User: How does a nanobody grip a helical surface where charged side chains sit among greasy ones? The target is an Inovirus Gp2 family protein from Enterobacterales.

Target sequence: MKKRNWTPDWFLKSVLDMHINAMVNRYSCLRVIRLDLFYQKNTFKYHHPDHRQMESDVRHLMDEMMSIPAVVGYFWVIEWTEDHLFHAHVAFWLDGNKTQKPFFWMEKVGECWRAITEHDGCYYRCEYKTNYEADINMPVHYNDPVSINNMQQVLLYMTKIEQKNTLLLHGCNEVPNRSLSGRPRQLSGLRPTADTYLA

Starting nanobody: QVQLVESGGGLVQAGGSLRLSCAASGSIFRVGRMGWYRQAPGKQREVVATSSSRGSTDYADSVKGRFTISRDNDKNTVDLQMNNLKPEDTADYYCRALGWNSDGNFGAYWGQGTQVTVSS

In silico complex, binder last:
């Protein structure tokens, strides 16, 4: 395999992995979408001297997207480069039982981003390419370790130490507890007792 | 059709107070962040204060401690209490609401504005 030219930050990877585990424990099927969020050059927001403009707009995007029932989670990071200045990598989880249309929802995120930023913002959809090691289009199932590992690899780039300037600016949603009134899940390779699900 | 109706502007002496009110009506089915913007003559429109539907508020530094935003989610109204007004607060004040319409499109909606003039 080709060596990566970036390094995961192990604390941020631990935060992401804990969040992924919470998501798959709550939802039986998930779809993941990924976008990169920027400001257009020659705007005040693009030249803002610190991360606060980008963080505020990203947090507003999370609020608005989470108002949609099909959108069930998020994770974001903020980075800086000489070419883009402050920008964000964002991920959203979709409830796979409510939607299987990742491109439609990526465009809704973009629509929301442009409105929030008063059209100073732009976005890039992060789509699968055949030379990628992991497939963002693979649905994630709570009982399928291959699909969970694939999602972890898709999102690993968000944890890179590069371009974060030691601030590790990130955020994710709180994940609600799974309802105990529903049918118990069966774990791979085990038959859980009723006490395991009734806790 | 989405409509935002502002009220409460007018002329006031420096040190005085005004309360602006805005009501959103029409086809916004998931009203998101609401807030107040202002534009002085020859200047760009700037944010004054915003409130999320969950009660999170943000203020411009120039108004912190003097202005208070409040929101009623049941009526889709947002109010701005403006105290200790200064001549530099003179501007047209606009209500803005973000939201999802019944077609599933996200938009920003603006009121027509209300003038605030602070005399010294």

Model: It has to cover the nonpolar groups without leaving buried charges unpaired. All structures and binding verdicts here come from computation, not experiment. Residues are numbered sequentially, not by an antibody scheme.

User: What does tryptophan in place of the binder's Arg33 do?

Model: This CDR1 arginine rests against the target's His60, forms a salt bridge with Asp63 and hydrogen-bonds through its backbone to Glu64. The candidate is predicted to bind worse, so the start remains the running best. No reliable pose emerges; a bulky, neutral ring probably suits this acidic spot poorly.

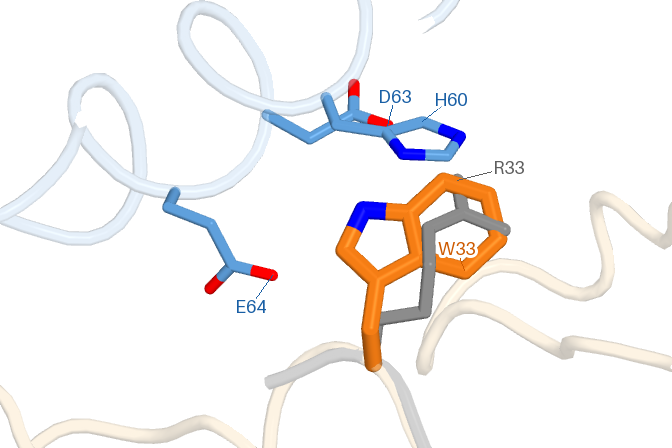
Tryptophan in place of Arg33, overlaid on the earlier pose near His60, Asp63 and Glu64, with the old side chain gray, the new orange and target residues blue. Here and below, any dashes link polar atoms that lie close in one sampled model; the description keeps to bonds found in a majority of the models.

User: And glutamate in place of Asp103, in CDR3?

Model: The aspartate has no lasting contact with the target. The swap is predicted to be advantageous and is kept. Glutamate makes no lasting contact either, but the binder's Arg96 gains a hydrogen bond to the backbone of target Ile116, so the benefit may be indirect.

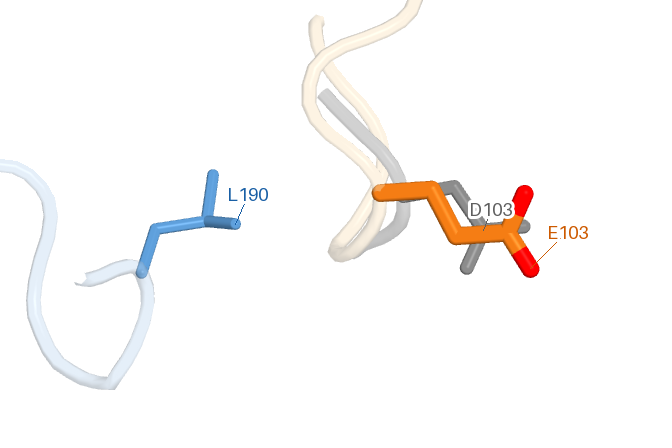
Glutamate in place of Asp103 near target Leu190, with the old binder overlaid on the new pose.

User: Lysine in place of Phe106?

Model: This CDR3 ring lies against the target's Glu64, Glu111, Cys112 and Ala115, and its backbone bonds to Glu111. Lysine is predicted to be very damaging and is dropped. The pose is uncertain, but despite the nearby acids, this position probably needs a nonpolar group.

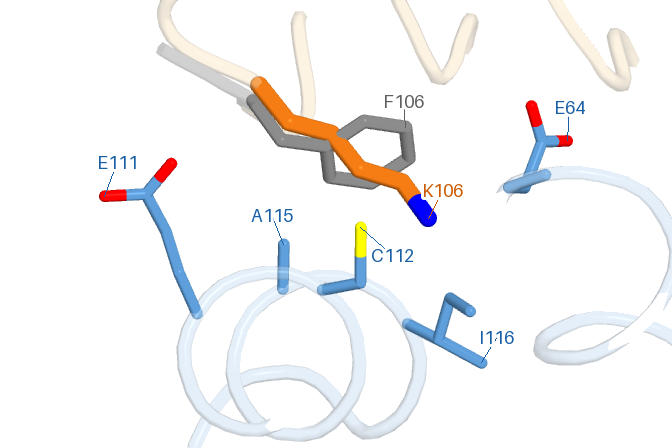
Lysine in place of Phe106, overlaid on the earlier pose near target Glu64, Glu111, Cys112 and Ala115.

User: What about tryptophan in place of Arg33 now that Glu103 is present?

Model: The arginine still engages the target's His60, Asp63 and Glu64. This candidate is predicted to bind far worse than the running best and is discarded. Again there is no dependable pose, with added bulk and lost charge the likely causes.

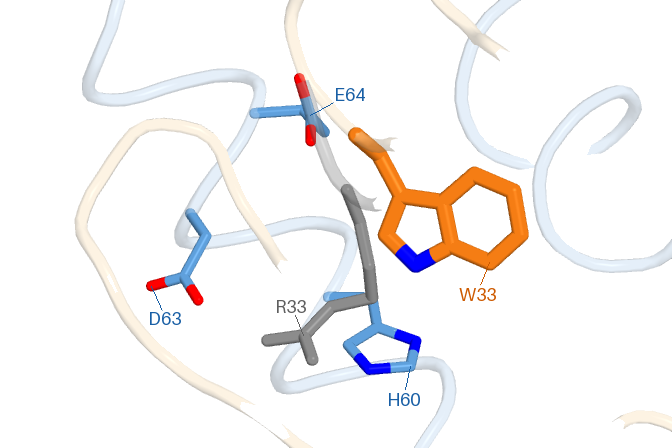
Tryptophan in place of Arg33, beside target His60, Asp63 and Glu64.

User: Tyrosine in place of Ser52?

Model: This CDR2 serine only grazes the target's Asp63. The swap is predicted to be severely damaging, so serine stays. No convincing pose results, perhaps because there is too little room for a ring.

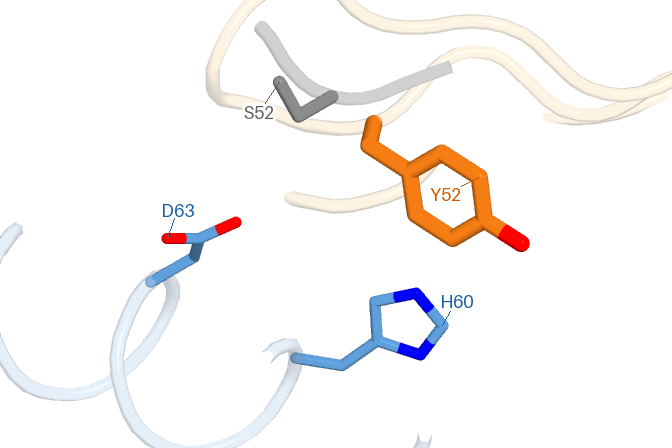
Tyrosine in place of Ser52, beside target His60 and Asp63.

User: How does glutamine in place of Arg96 fare?

Model: This CDR3 arginine hydrogen-bonds to the backbone of target Ile116. With glutamine, the nanobody is predicted to bind much worse, and arginine is retained. The pose cannot be trusted, but a shorter, neutral side chain plausibly lacks the reach or charge needed.

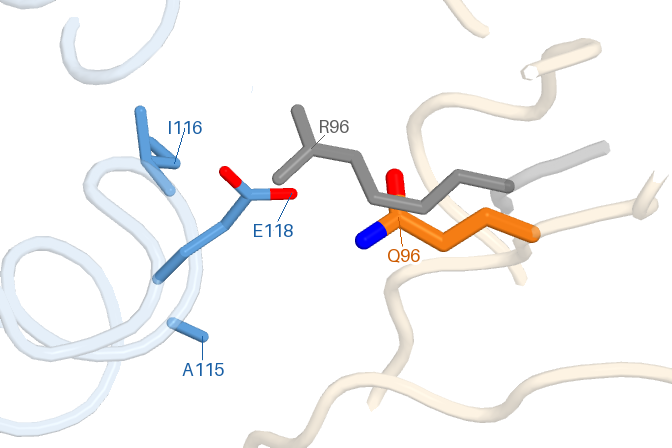
Glutamine in place of Arg96, near target Ala115, Ile116 and Glu118.

User: Take two together: valine in place of Trp100 and threonine in place of Asn101.

Model: In CDR3, Trp100 contacts the target's Met65, Ile68, Lys108 and Cys112, while Asn101 holds nothing steadily. The pair is predicted to be tolerated, without gain, and is not adopted. The pose shifts: Val100 meets target Tyr197, and Thr101 stays free. The binder's Leu98 picks up Ile116, and its Phe106 trades Glu64 and Ala115 for Ile68 and Lys108. That repacking may offset the missing tryptophan.

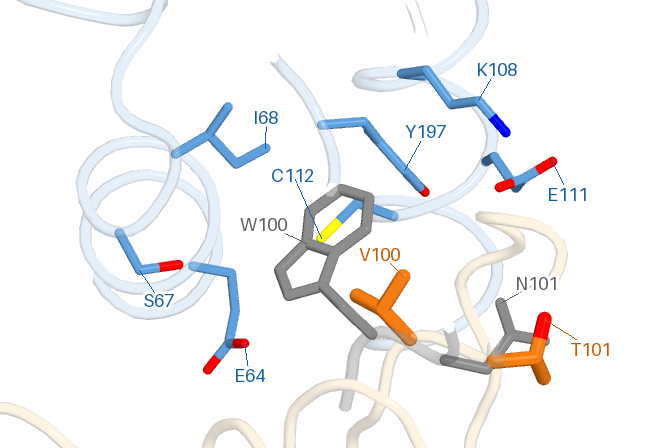
Valine in place of Trp100 and threonine in place of Asn101, with target Ile68, Lys108, Cys112 and Tyr197.

User: Isoleucine in place of Leu98?

Model: This CDR3 leucine brushes the target's Glu64, Ala115 and Ile116. The candidate is predicted to bind worse and is set aside. Isoleucine settles against Glu64, and the binder's Arg30 bonds to the backbone of Ser67. However, Arg96 loses its bond to Ile116, and Trp100 leaves Met65 and Cys112. Branching nearer the backbone may unsettle the loop.

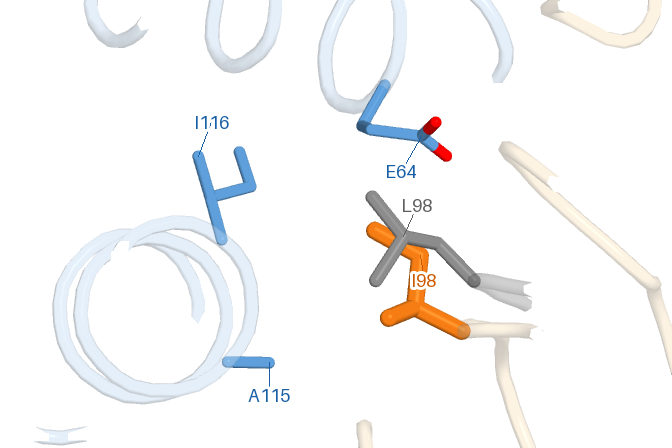
Isoleucine in place of Leu98, near target Glu64, Ala115 and Ile116.

User: Arginine in place of Ser56, in CDR2?

Model: The serine has no stable target partner. The result is predicted to bind better and becomes the running best. Arg56 has no stable partner either. Elsewhere, the binder's Arg96 exchanges its Ile116 bond for a salt bridge with target Glu118, while Arg30 and Trp100 bond to the backbones of Ser67 and Glu64. The binder's Arg33 loses its bridge to Asp63, and Asp58 its bond to His60. These trades do not clearly explain the gain.

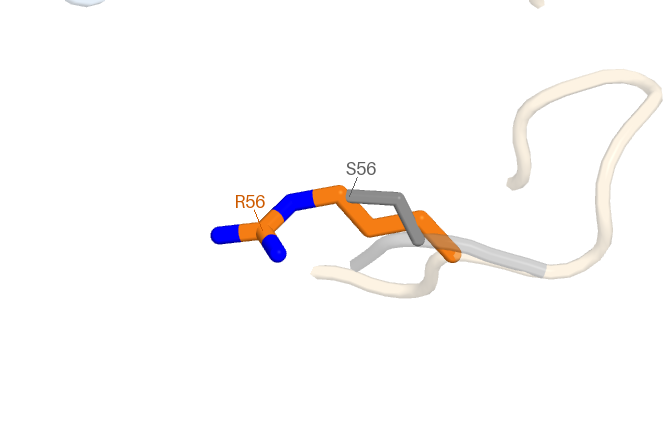
Arginine in place of Ser56, with no target residue close enough to be drawn.

User: Tyrosine in place of Gly107?

Model: This CDR3 glycine just skims the target's Ala115. Tyrosine is predicted to be highly damaging and is not kept. It finds no steady contact, so the loop may depend on glycine's small size or backbone freedom.

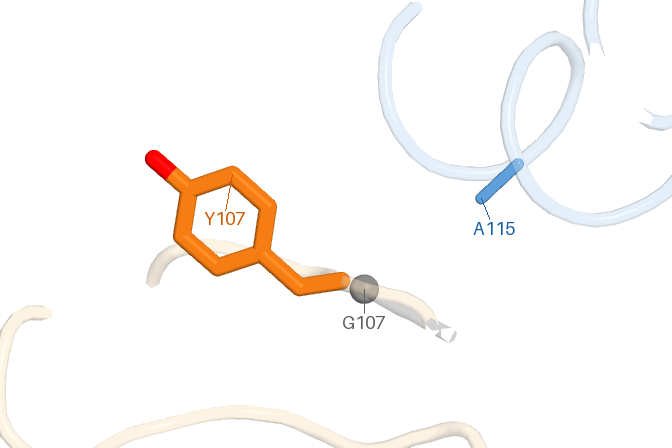
Tyrosine in place of Gly107, near target Ala115.

User: And phenylalanine in place of Gly104?

Model: This CDR3 glycine makes a backbone hydrogen bond to the target's Lys108. The swap is predicted to be advantageous and carries forward. That bond survives, and the ring nestles against target Ile68 and Trp105. Covering this hydrophobic patch probably outweighs two lost hydrogen bonds, from the binder's Arg30 to Ser67 and its Phe106 to Glu111.

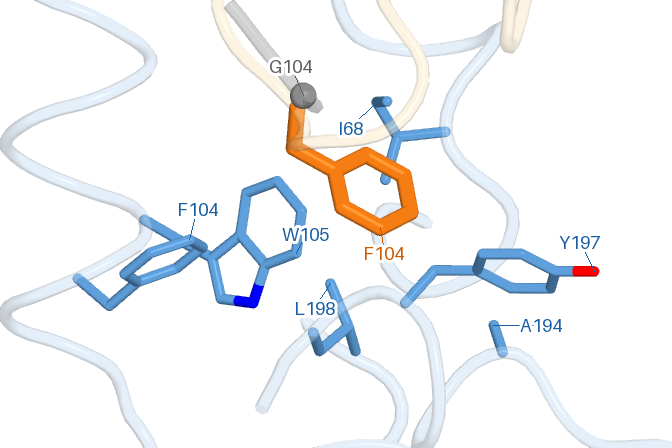
Phenylalanine in place of Gly104, among the target's Ile68, Phe104, Trp105 and Tyr197.

User: What of tyrosine in place of Arg30 together with leucine in place of Gly32?

Model: These CDR1 residues make only glancing contact, Arg30 with target Ser67 and Gly32 with Glu64. The candidate is predicted to bind far worse and is dropped. It has no credible pose. Crowding is possible, but neither swap can be blamed alone.

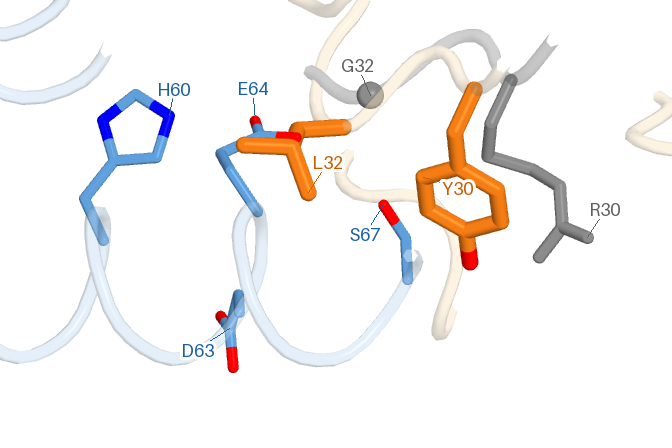
Tyrosine in place of Arg30 and leucine in place of Gly32, overlaid on the earlier pose near target Asp63, Glu64 and Ser67.

User: Lysine in place of Arg33?

Model: In the running best, Arg33 touches target His60 and bonds through its backbone to Glu64. Lysine is predicted to be tolerated but no better, so arginine stays. Both contacts persist, and the binder's Arg30 regains Ser67. Set beside tryptophan, this suggests that a slender, positive side chain is what fits.

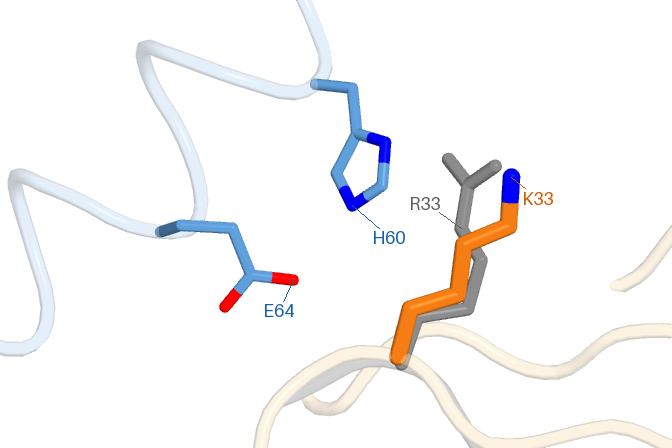
Lysine in place of Arg33, beside target His60 and Glu64.

User: Isoleucine in place of Arg96?

Model: The arginine now forms the salt bridge with target Glu118. This swap is predicted to be damaging and is left behind. Isoleucine makes no lasting contact; like glutamine, it lacks the length and charge that seem useful here.

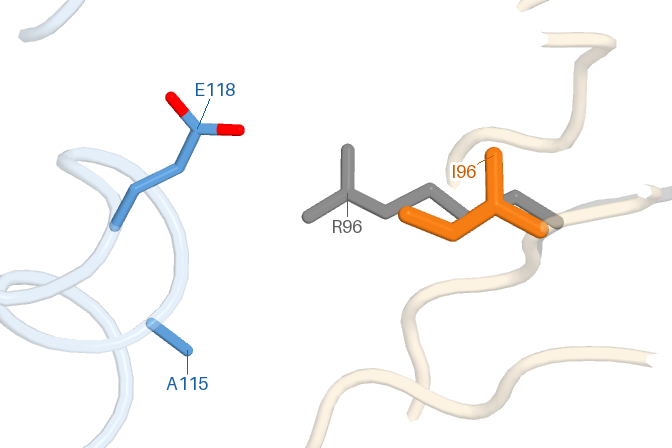
Isoleucine in place of Arg96, near target Ala115 and Glu118.

User: What about threonine in place of Gly32, by itself?

Model: The glycine sits lightly against target Glu64. The candidate is predicted to bind much worse, so glycine remains. Threonine touches and hydrogen-bonds to Glu64, and the binder's Arg30 bonds to Ser67, but Arg33 loses its backbone bond to Glu64. A side chain here may displace a more valuable interaction.

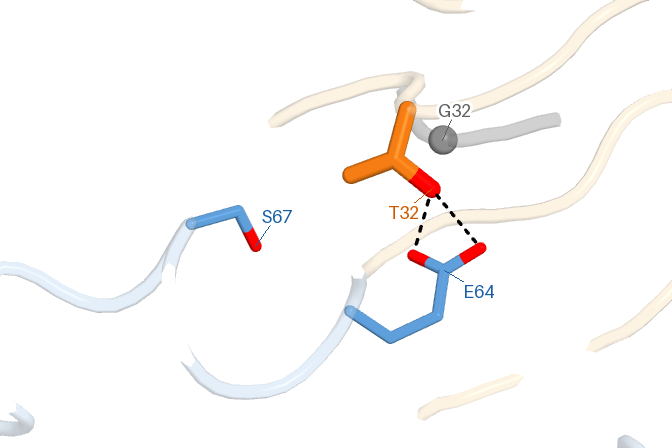
Threonine in place of Gly32, near target Glu64 and Ser67.

User: Leucine in place of Phe106?

Model: The ring currently covers the target's Glu64, Cys112 and Ala115. With leucine, the nanobody is predicted to bind worse, and the running best stands. Leucine keeps only Cys112, and the pose moves. The binder's Arg30 and Arg33 gain contacts, but its Phe29 leaves target Ile68 and Pro69, and Arg96 loses Glu118. Being nonpolar is apparently not enough on its own.

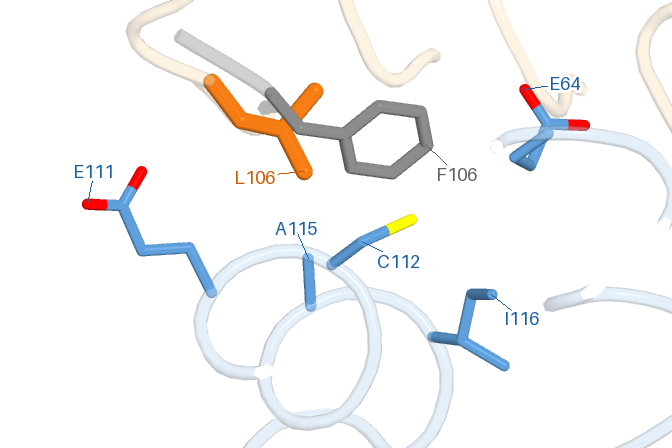
Leucine in place of Phe106, near target Glu64, Glu111, Cys112 and Ala115.

User: And asparagine in place of Arg56 with valine in place of Phe106?

Model: Arg56 has no steady partner, while Phe106 contacts the target's Glu64, Cys112 and Ala115. Together the swaps are predicted to be advantageous, and both are kept. Val106 sits against Glu111 and Cys112. Asn56 touches and hydrogen-bonds to target Asp63, which also gains a salt bridge from the binder's Arg33, a hydrogen bond from Ser52 and contact with Arg54. The binder's Phe29 loses Ile68 and Pro69, and Trp100 its bond to the Glu64 backbone. The network around Asp63 may explain the gain, though neither swap is tested alone.

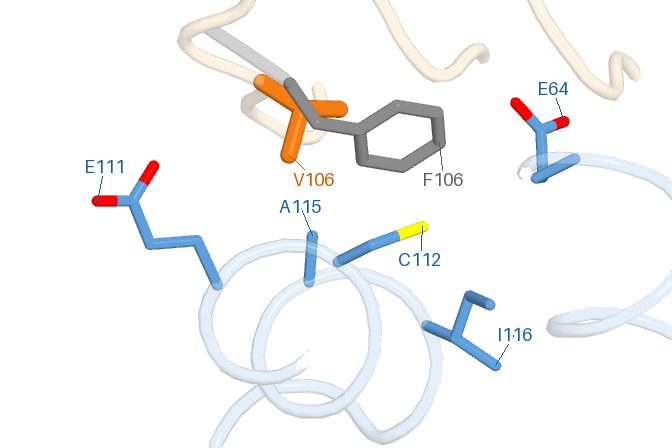
Valine in place of Phe106, near target Glu64, Glu111, Cys112 and Ala115.

User: Tryptophan in place of the binder's Phe104?

Model: That ring lies against the target's Ile68, Phe104, Trp105 and Lys108. The candidate is predicted to bind about equally well, so phenylalanine stays. Tryptophan keeps those contacts and adds target Pro69, while the binder's Trp100 leans on Glu64. The smaller ring may already cover the useful surface.

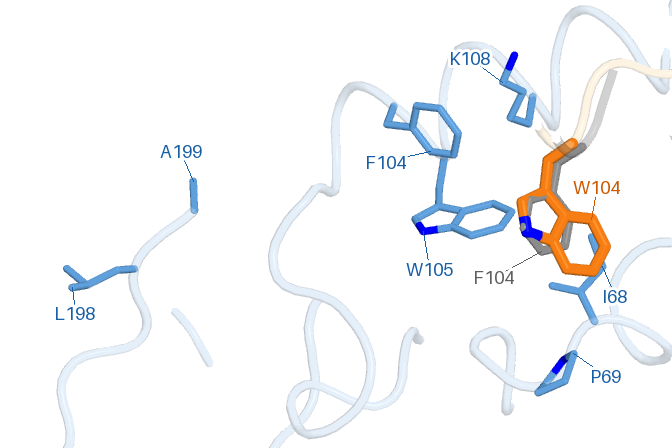
Tryptophan in place of the binder's Phe104, among the target's Ile68, Pro69, Phe104, Trp105 and Lys108.

User: Which design comes out best overall?

Model: The one carrying Asn56, Glu103, Phe104 and Val106. It is predicted to bind far better than the start, with a confidently modelled interface.

Final nanobody: QVQLVESGGGLVQAGGSLRLSCAASGSIFRVGRMGWYRQAPGKQREVVATSSSRGNTDYADSVKGRFTISRDNDKNTVDLQMNNLKPEDTADYYCRALGWNSEFNVGAYWGQGTQVTVSS

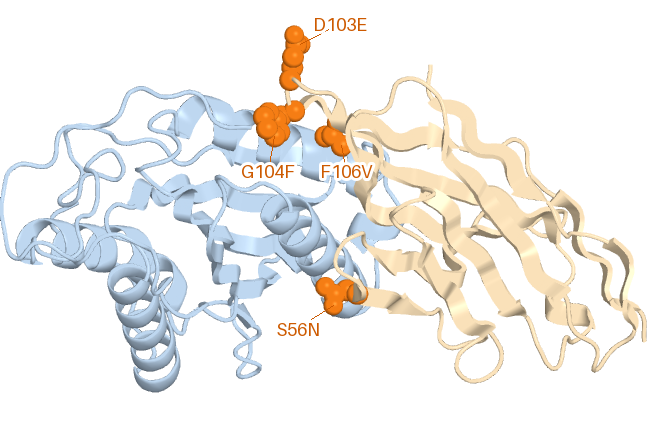
The whole final complex, with the target pale blue, the binder pale orange and side chains that differ from the start as orange spheres.

User: So what does this target want from a binder?

Model: The predictions favor polar partners around the target's His60 and Asp63. On the binder, that means a slender cation at 33, Ser52, Arg54 and Asn56 surrounding Asp63, and Asp58 bonding to His60.

They also favor nonpolar cover from CDR3: an aromatic ring at 104 over the target's Ile68, Phe104 and Trp105, Leu98 against Glu64 and Ala115, and phenylalanine or valine at 106 against Cys112, with valine supported only alongside Asn56. The binder's Trp100 contacts Ile68 and Cys112, although a paired swap replaces it without predicted loss. At the edges, its Asn105 bonds to target Lys108, and its Arg96 reaches the Ala115 backbone.

The predictions argue against large rings at binder positions 33 and 52, lysine or leucine at 106, isoleucine at 98, shorter neutral residues at 96, and added bulk at Gly32 or Gly107.